# Substitutions in a nanobody against a Lactococcus universal stress protein

Target, universal stress protein from Lactococcus: MSNYKKVLVPLDGSENSYKALREAAEIARFNNDELFILTVQDDGSLYGHALPILKQNYTKASEMILQKALDIVKDILNPQTFVVVGSPKRQIVEFATEQKADLIVIGATGSNYFERMTLGSTTAYVVNHAPCHVTVVR

Starting nanobody (both chains numbered sequentially): EVQLVESGGGLVQPGGSLRLSCAASGGTSSSNLMGWFRQAPGKEREFVAAIDILLDITAYADSVKGRFTISADNSKNTAYLQMNSLKPEDTAVYYCAKDDDDYDSDWGQGTLVTVSS

Co-folded model of the target and the binder:
């Protein structure tokens, strides 16, 4: 018998993050779980003079990411969507803690191509620090 | 802990072009935002251009809009700054910068660009 659960899916706009979303949506539908879709908006603080332009563009990008996510799952369930500002790895763990998520479903790799790891730096951090179960989608 | 190495600086005449490169290696980072700053003699370091390498979001200082183009090649872990229509006032040391995972900033050593007759 499935229990009520909160499933968290972080999205960064990468193909792997949308693969994770599809997996999470099927899990949530099968178990009648709540689906929380999170995108983290980089705060861009290093680039202070450019911050107004970057912030506007990031807000637009976040809206597009979440709209695509809603289109993907529209025939499966009705999720909740969230945007937070900050470091992706830290905000994912903090959001999962605050919302008492039971499962994080996250892509194995994301956007950071400057590292020679088979597991993306955000995903590695989440696996090591999450307050709940983590499913890594390849 | 990301290592950044700039290249492509040099001496060029007004109206000329240069292409700067910034190769990143080592470390881990959750930020996709990478950019260029410059510092002219006697001036504070100023922002030039930035790119989010996943979302292809760019921003430019007003002084370089239309003349400079930032881009990235994720397969080479490299960001580029194409500088066209160079002016004497573009003379500066150009630095590449990237945020670290802990909101610290990593900076390269800089590459000198001199625009003069």
């Amino acid at each position: 018998m499935s229990n009520y659960k909160k499933v968290l899916v972080p999205l960064d706009g990468s193909e792997n993050s949308y693969k994770a979303l599809r997996e999470a949506a099927e899990i949530a539908r099968f178990n009648n779980d709540e689906l929380f879709i999170l995108t983290v908006q980089d705060d861009g603080s290093l680039y202070g003079h450019a911050l107004p332009i970057l912030k506007q563009n990031y807000t637009k990008a976040s809206e597009m990411i979440l709209q695509k996510a809603l289109d993907i799952v529209k025939d499966i369930l009705n999720p909740q969507t969230f945007v937070v500002v900050g470091s992706p790895k830290r905000q994912i763990v903090e959001f999962a803690t605050e919302q008492k998520a039971d499962l994080i479903v996250i892509g194995a790799t994301g956007s950071n191509y400057f590292e020679r790891m088979t597991l993306g730096s955000t995903t590695a951090y989440v696996v090591n620090h999450a307050p709940c179960h983590v499913t890594v989608v390849r | 802990e990301v290592q950044l190495v700039e290249s492509g600086g040099g001496l060029v005449q007004p109206g000329g072009s240069l292409r700067l490169s910034c190769a990143a290696s080592g470390g881990t980072s959750s930020s996709n935002l990478m950019g260029w700053f410059r510092q002219a003699p006697g001036k504070e370091r100023e922002f030039v251009a930035a790119i989010d390498i996943l979302l292809d979001i760019t921003a430019y200082a007003d002084s370089v809009k239309g003349r400079f183009t930032i881009s990235a090649d994720n397969s080479k872990n490299t960001a580029y700054l194409q500088m066209n229509s160079l002016k004497p006032e573009d003379t500066a040391v150009y630095y590449c910068a990237k945020d670290d995972d802990d909101y610290d900033s990593d900076w390269g050593q800089g590459t000198l660009v001199t625009v003069s007759s």

All structures and outcomes here were predicted by a model, and none was tested in the laboratory.

1. S29T in CDR1 and A97W in CDR3 gave a mutant expected to be a weaker binder than the starting nanobody, which served as the template. The backbone of binder Ser29 had hydrogen-bonded to target Asn112 and Ser121, and that of Ala97 to target Tyr47. The mutant could not be placed reliably, and neither substitution could be singled out.

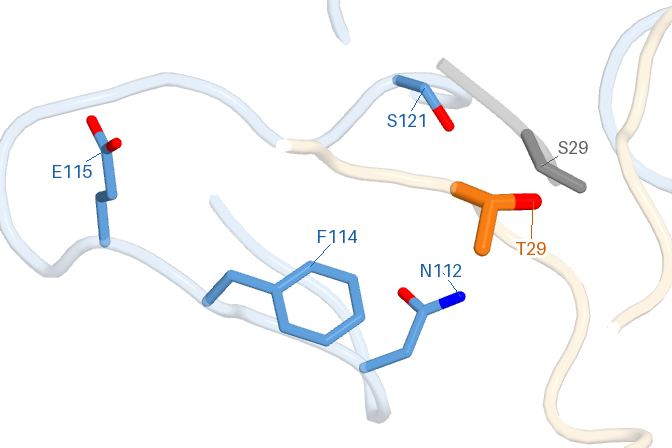
S29T near target Asn112 and Ser121, with the old side chain in gray, the new one in orange and target residues in blue. Dashes in these pictures mark polar contacts in a single prediction; only those that persist from model to model count as bonds in the text.

2. Y103E in CDR3 left the nanobody about as likely to bind, by the model, and was not kept. Binder Tyr103 had rested against target Gly86 and Ser87 and hydrogen-bonded to the latter's backbone. Glutamate found no lasting partner, suggesting that those contacts contributed little.

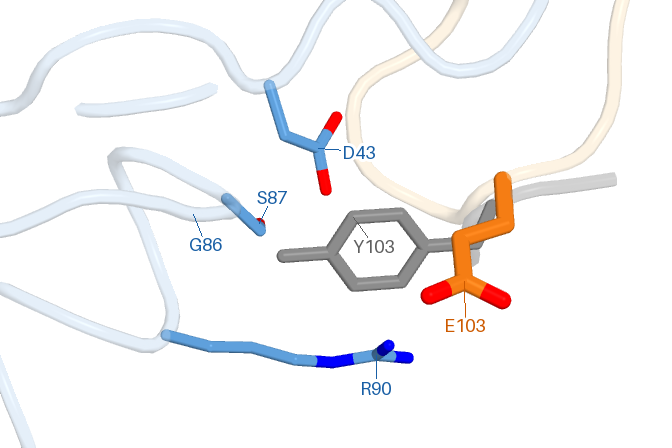
Y103E beside target Gly86, Ser87 and Arg90.

3. With I57D in CDR2 and A97V, the mutant was expected to be a far weaker binder. Binder Ile57 had packed against target Asn57 and Tyr58. No dependable pose emerged, but a carboxylate is costly to strip of water and may have suited that surface poorly. The valine may also have contributed.

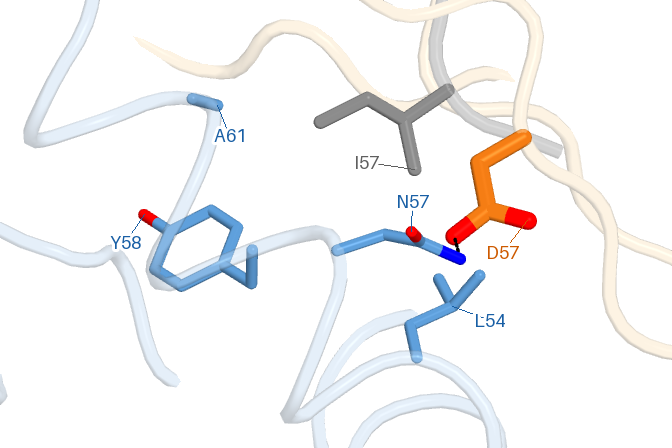
I57D among target Leu54, Asn57, Tyr58 and Ala61.

4. D52N in CDR2 and S105A in CDR3 made binding less likely, by the model. Binder Asp52 had touched and hydrogen-bonded to target Tyr58, while binder Ser105 lay against target Leu46. The pair removed a charge and a hydroxyl, and the uncertain pose did not show which mattered.

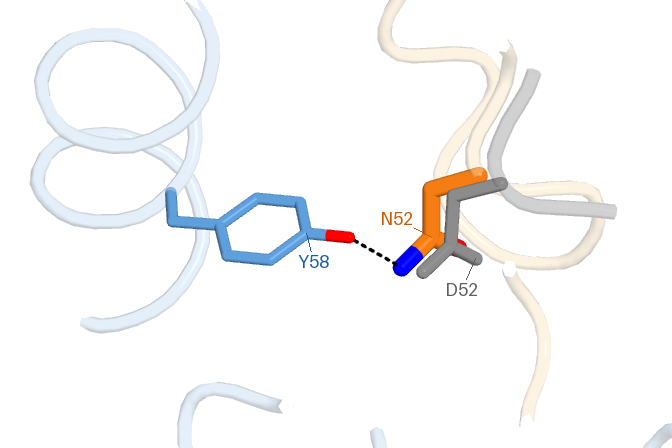
D52N next to target Tyr58.

5. A97N alone was expected to give a weaker binder. Binder Ala97 had bonded to target Tyr47 through its backbone, which asparagine also has. The polar amide may have fitted badly near target Leu46 and Tyr47, although there was no reliable structure to confirm this.

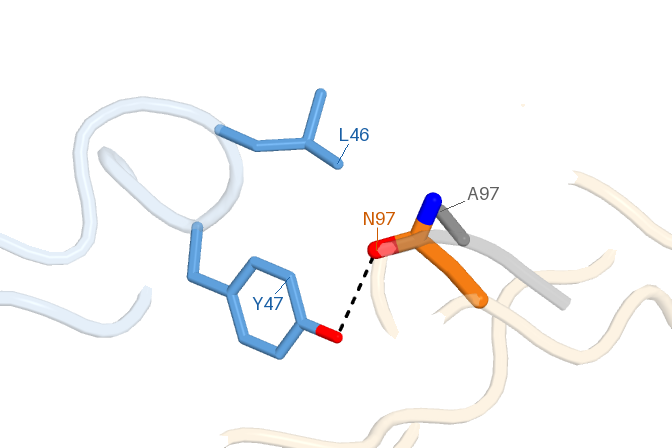
A97N beside target Leu46 and Tyr47.

6. The mutant carrying S30R in CDR1 and I57L was about as likely to bind as the template, by the model. Binder Arg30 exchanged serine's contact with target Lys89 for a salt bridge to Asp42, packing against Pro88 and a backbone hydrogen bond to Ser121. Binder Leu57 kept isoleucine's partners. Losses elsewhere, including the bond from binder Ser31 to target Asp42, may have offset the gains. Neither substitution was retained.

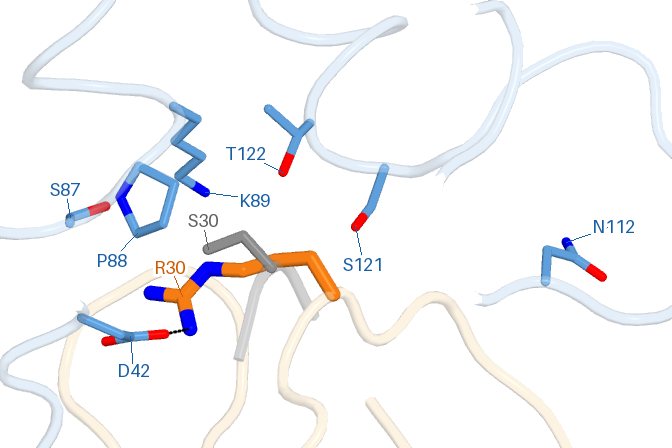
S30R with target Asp42, Pro88, Lys89 and Ser121.

7. A weaker binder was expected from S29Y combined with D52L. Leucine could not reproduce the hydrogen bond from binder Asp52 to target Tyr58, and tyrosine added bulk where the binder's backbone had met target Asn112 and Ser121. Without a trustworthy pose, either remained a possible cause.

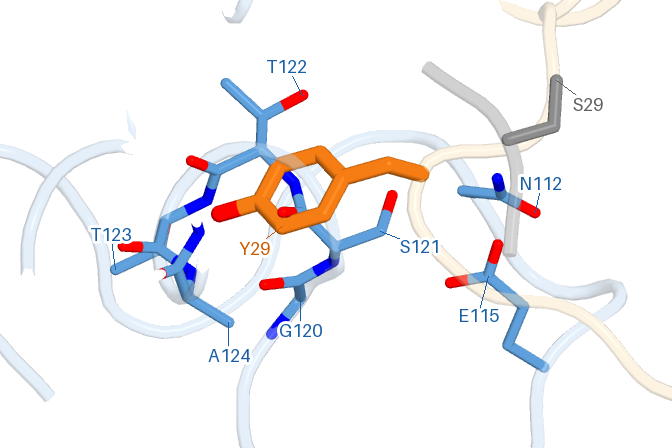
S29Y laid onto the template's pose, near target Asn112, Glu115 and Ser121.

8. S30K together with D102V in CDR3 left the nanobody far less likely to bind, by the model. Binder Ser30 had touched target Lys89, and binder Asp102 had formed a salt bridge with target Arg90. Adding a positive charge and removing a negative one near these basic residues may have been unfavorable, though the mutant's placement was uncertain.

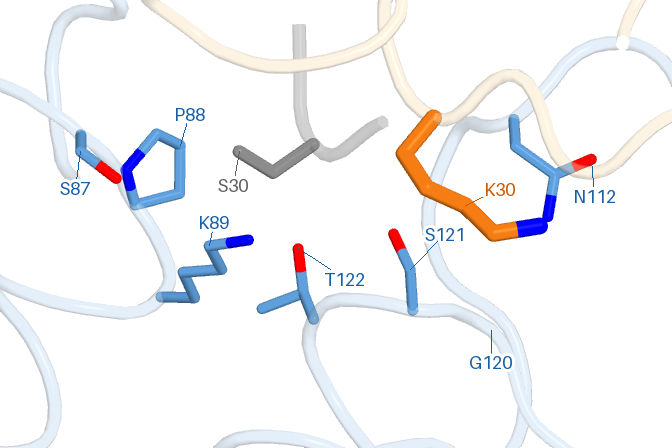
S30K near target Pro88, Lys89 and Ser121.

9. On its own, D52T produced a mutant expected to be a weaker binder. Its pose was unresolved, but the short, branched threonine probably gave up aspartate's interaction with target Tyr58 without offering enough in return.

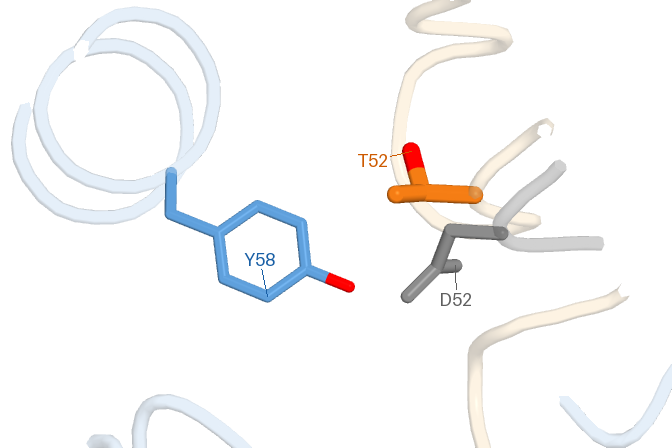
D52T alongside target Tyr58.

10. By the model, I57N made binding far less likely. No convincing complex was obtained. Since asparagine is uncharged, the result suggested that a small polar side chain was enough to spoil the packing that binder Ile57 had provided against target Asn57 and Tyr58.

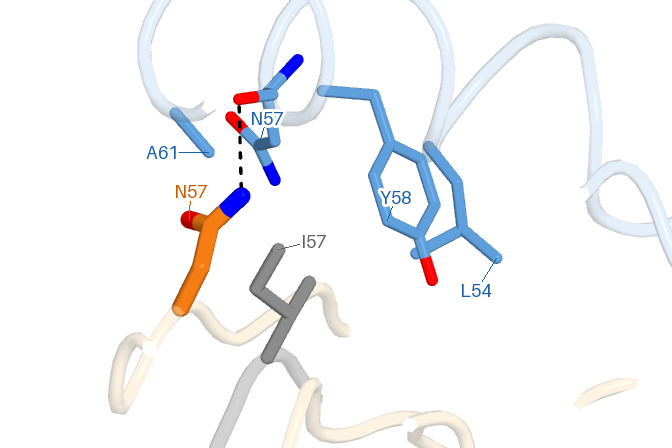
I57N facing target Leu54, Asn57, Tyr58 and Ala61.

11. L33I in CDR1 and I53T in CDR2 were expected to yield a weaker binder. Binder Leu33 had sat against target Tyr47 and Leu54, and binder Ile53 against target Phe114. Altered branching at one site or lost hydrophobic surface at the other could have been responsible, but the model settled on no clear arrangement.

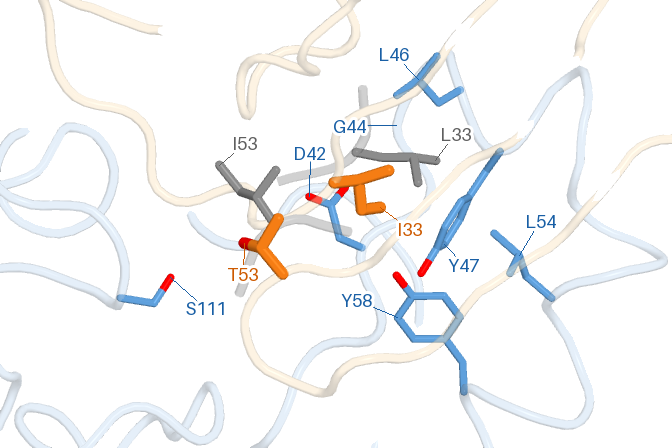
L33I and I53T with target Tyr47, Leu54, Tyr58 and Ser111.

12. The CDR2 pair I57M and T58L made the mutant less likely to bind, by the model, so the starting nanobody remained the template. Flexible methionine replaced the isoleucine lying against target Asn57 and Tyr58, while binder Thr58 had only grazed target Ile53 and Asn57. With no secure pose, the contacts did not explain the decline.

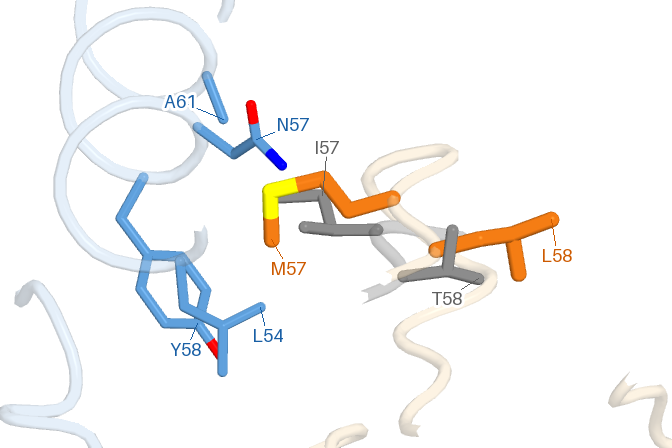
I57M and T58L near target Leu54, Asn57 and Tyr58.

13. D52W was expected to make a stronger binder, and this mutant became the template. Aspartate had reached only target Tyr58, whereas tryptophan spread over Leu54, Asn57, Tyr58 and Ala61 of the target helix. The pose shifted, bringing binder Phe47 against target Ile53 and Leu54, and binder Leu55 against target Ile65. Binder Ser29 and Ser31 lost their hydrogen bonds to the target. The broad indole ring apparently gained enough packing to outweigh the lost polar contacts, which the smaller replacements may have been unable to do.

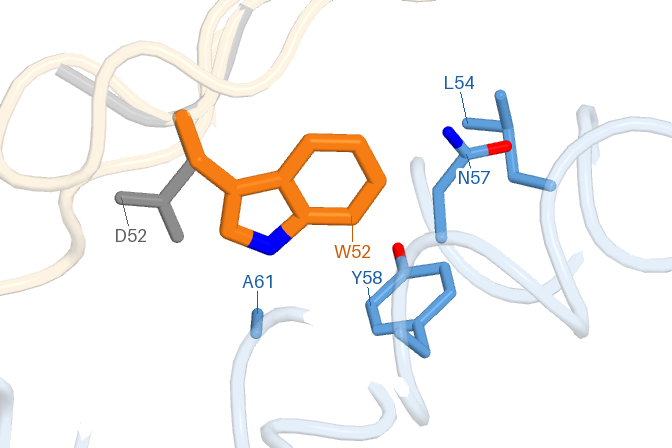
D52W with target Leu54, Asn57, Tyr58 and Ala61, the earlier binder laid onto the mutant's pose.

14. L33D and S105N left the mutant far less likely to bind than the Trp52 template, by the model. In the shifted pose, binder Leu33 had packed against target Leu46 and Tyr58, and binder Ser105 had hydrogen-bonded to target Ser45 and the Leu46 backbone. The mutant had no well-defined pose. Burying a charge among hydrophobic side chains was a plausible cause, though asparagine may also have disturbed serine's bonds.

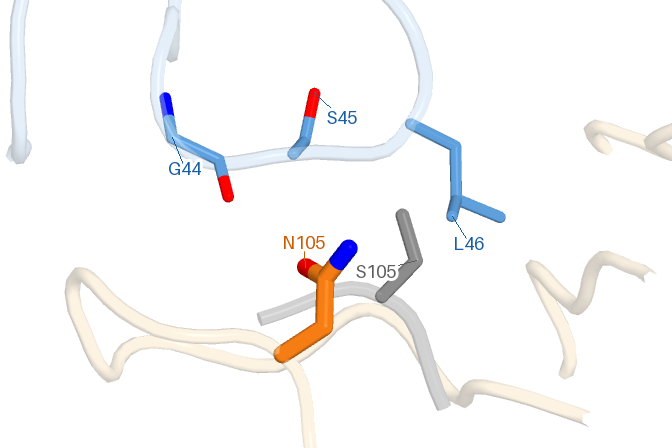
S105N beside target Gly44, Ser45 and Leu46.

15. With L54F and I57Y, both in CDR2, the mutant was expected to be a far stronger binder, and both substitutions entered the template. Binder Phe54 kept leucine's contacts with target loop residues Gly13 and Ser14 and added Asp12. Binder Tyr57 preserved the packing against target Lys60, Ala61 and Met64, and also touched and hydrogen-bonded to target Asn57. Unlike aspartate or asparagine, tyrosine carries its polar group on a large ring, which may explain its fit. The gain could not be divided between the two substitutions.

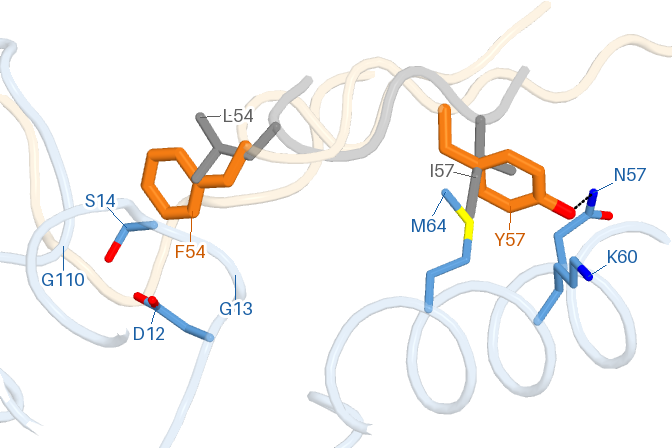
L54F and I57Y with target Asp12, Gly13, Ser14, Asn57, Lys60 and Met64.

16. S30R, this time alone, left the modelled likelihood of binding about the same and was not adopted. Binder Ser30 had only brushed target Thr122. Arginine again formed a salt bridge with target Asp42 and lay against Pro88, while binder Asp101 lost its backbone bond to target Ser87. The bridge may have merely repaid the cost of ordering and desolvating a long, charged side chain.

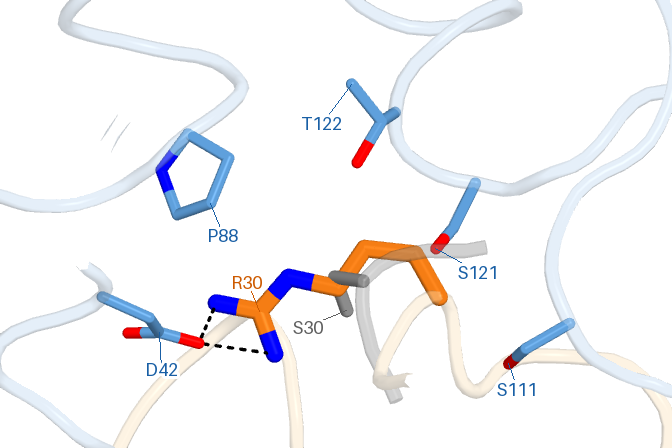
S30R near target Asp42, Pro88 and Thr122.

17. S29H and A97L made the nanobody more likely to bind, by the model, and both were kept. Binder Ser29 had no stable partner by then, and histidine only skimmed target Tyr113 and Ser121. Binder Ala97 had scarcely reached target Leu46, whereas leucine packed against both Ser45 and Leu46. Binder Asp99 gained a hydrogen bond to the target Tyr47 backbone, and binder Asp101 gained contacts with target Ser87 and Pro88, while some packing elsewhere was lost. The contacts pointed toward leucine filling space in the shifted pose, but neither substitution was tried alone.

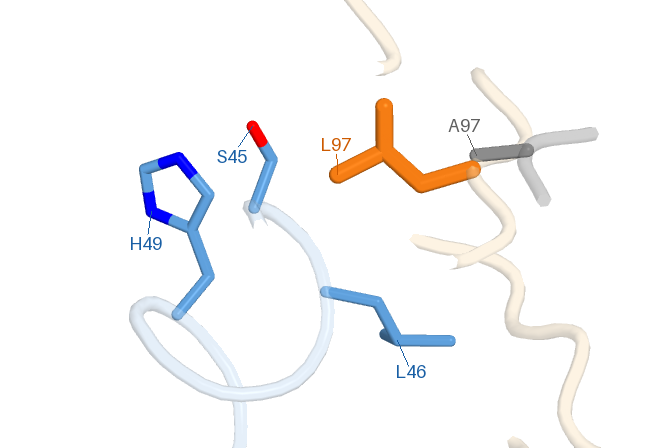
A97L beside target Ser45, Leu46 and His49.

The best design carried S29H, D52W, L54F, I57Y and A97L. It had a confidently modelled interface and was expected to be a far stronger binder than the starting nanobody.

Its sequence: EVQLVESGGGLVQPGGSLRLSCAASGGTHSSNLMGWFRQAPGKEREFVAAIWIFLDYTAYADSVKGRFTISADNSKNTAYLQMNSLKPEDTAVYYCLKDDDDYDSDWGQGTLVTVSS

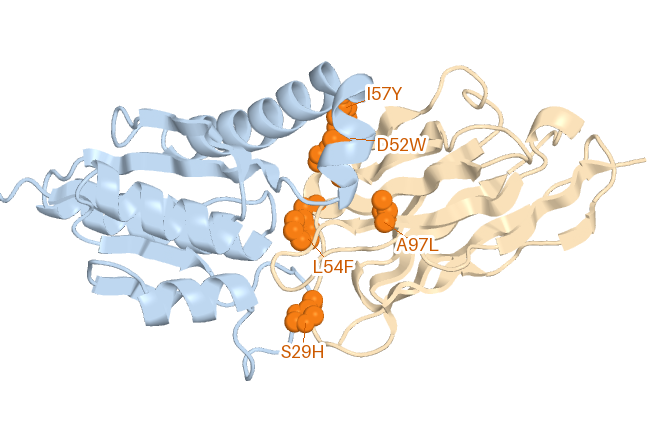
The whole final complex, with the target in pale blue, the binder in pale orange and the substituted side chains as orange spheres.

The predictions favored large aromatic and hydrophobic side chains in CDR2. Binder Trp52, Leu55 and Tyr57 covered the target helix from Asn57 to Ile65, and binder Phe54 covered the target loop from Asp12 to Ser14. Around target Leu46, the favored design placed nonpolar Leu33, Phe37 and Leu97, although larger residues at binder position 97 had appeared only in poorer mutants before the pose shifted. In CDR3, binder Asp99, Asp101, Asp102 and Ser105 supplied hydrogen bonds.

The predictions disfavored small polar residues at binder position 57 and threonine at 52. On the less certain evidence of paired substitutions, they also argued against a charge at 33 and against losing Asp102. An added salt bridge from position 30 brought no predicted benefit, and each predicted gain came with broader packing.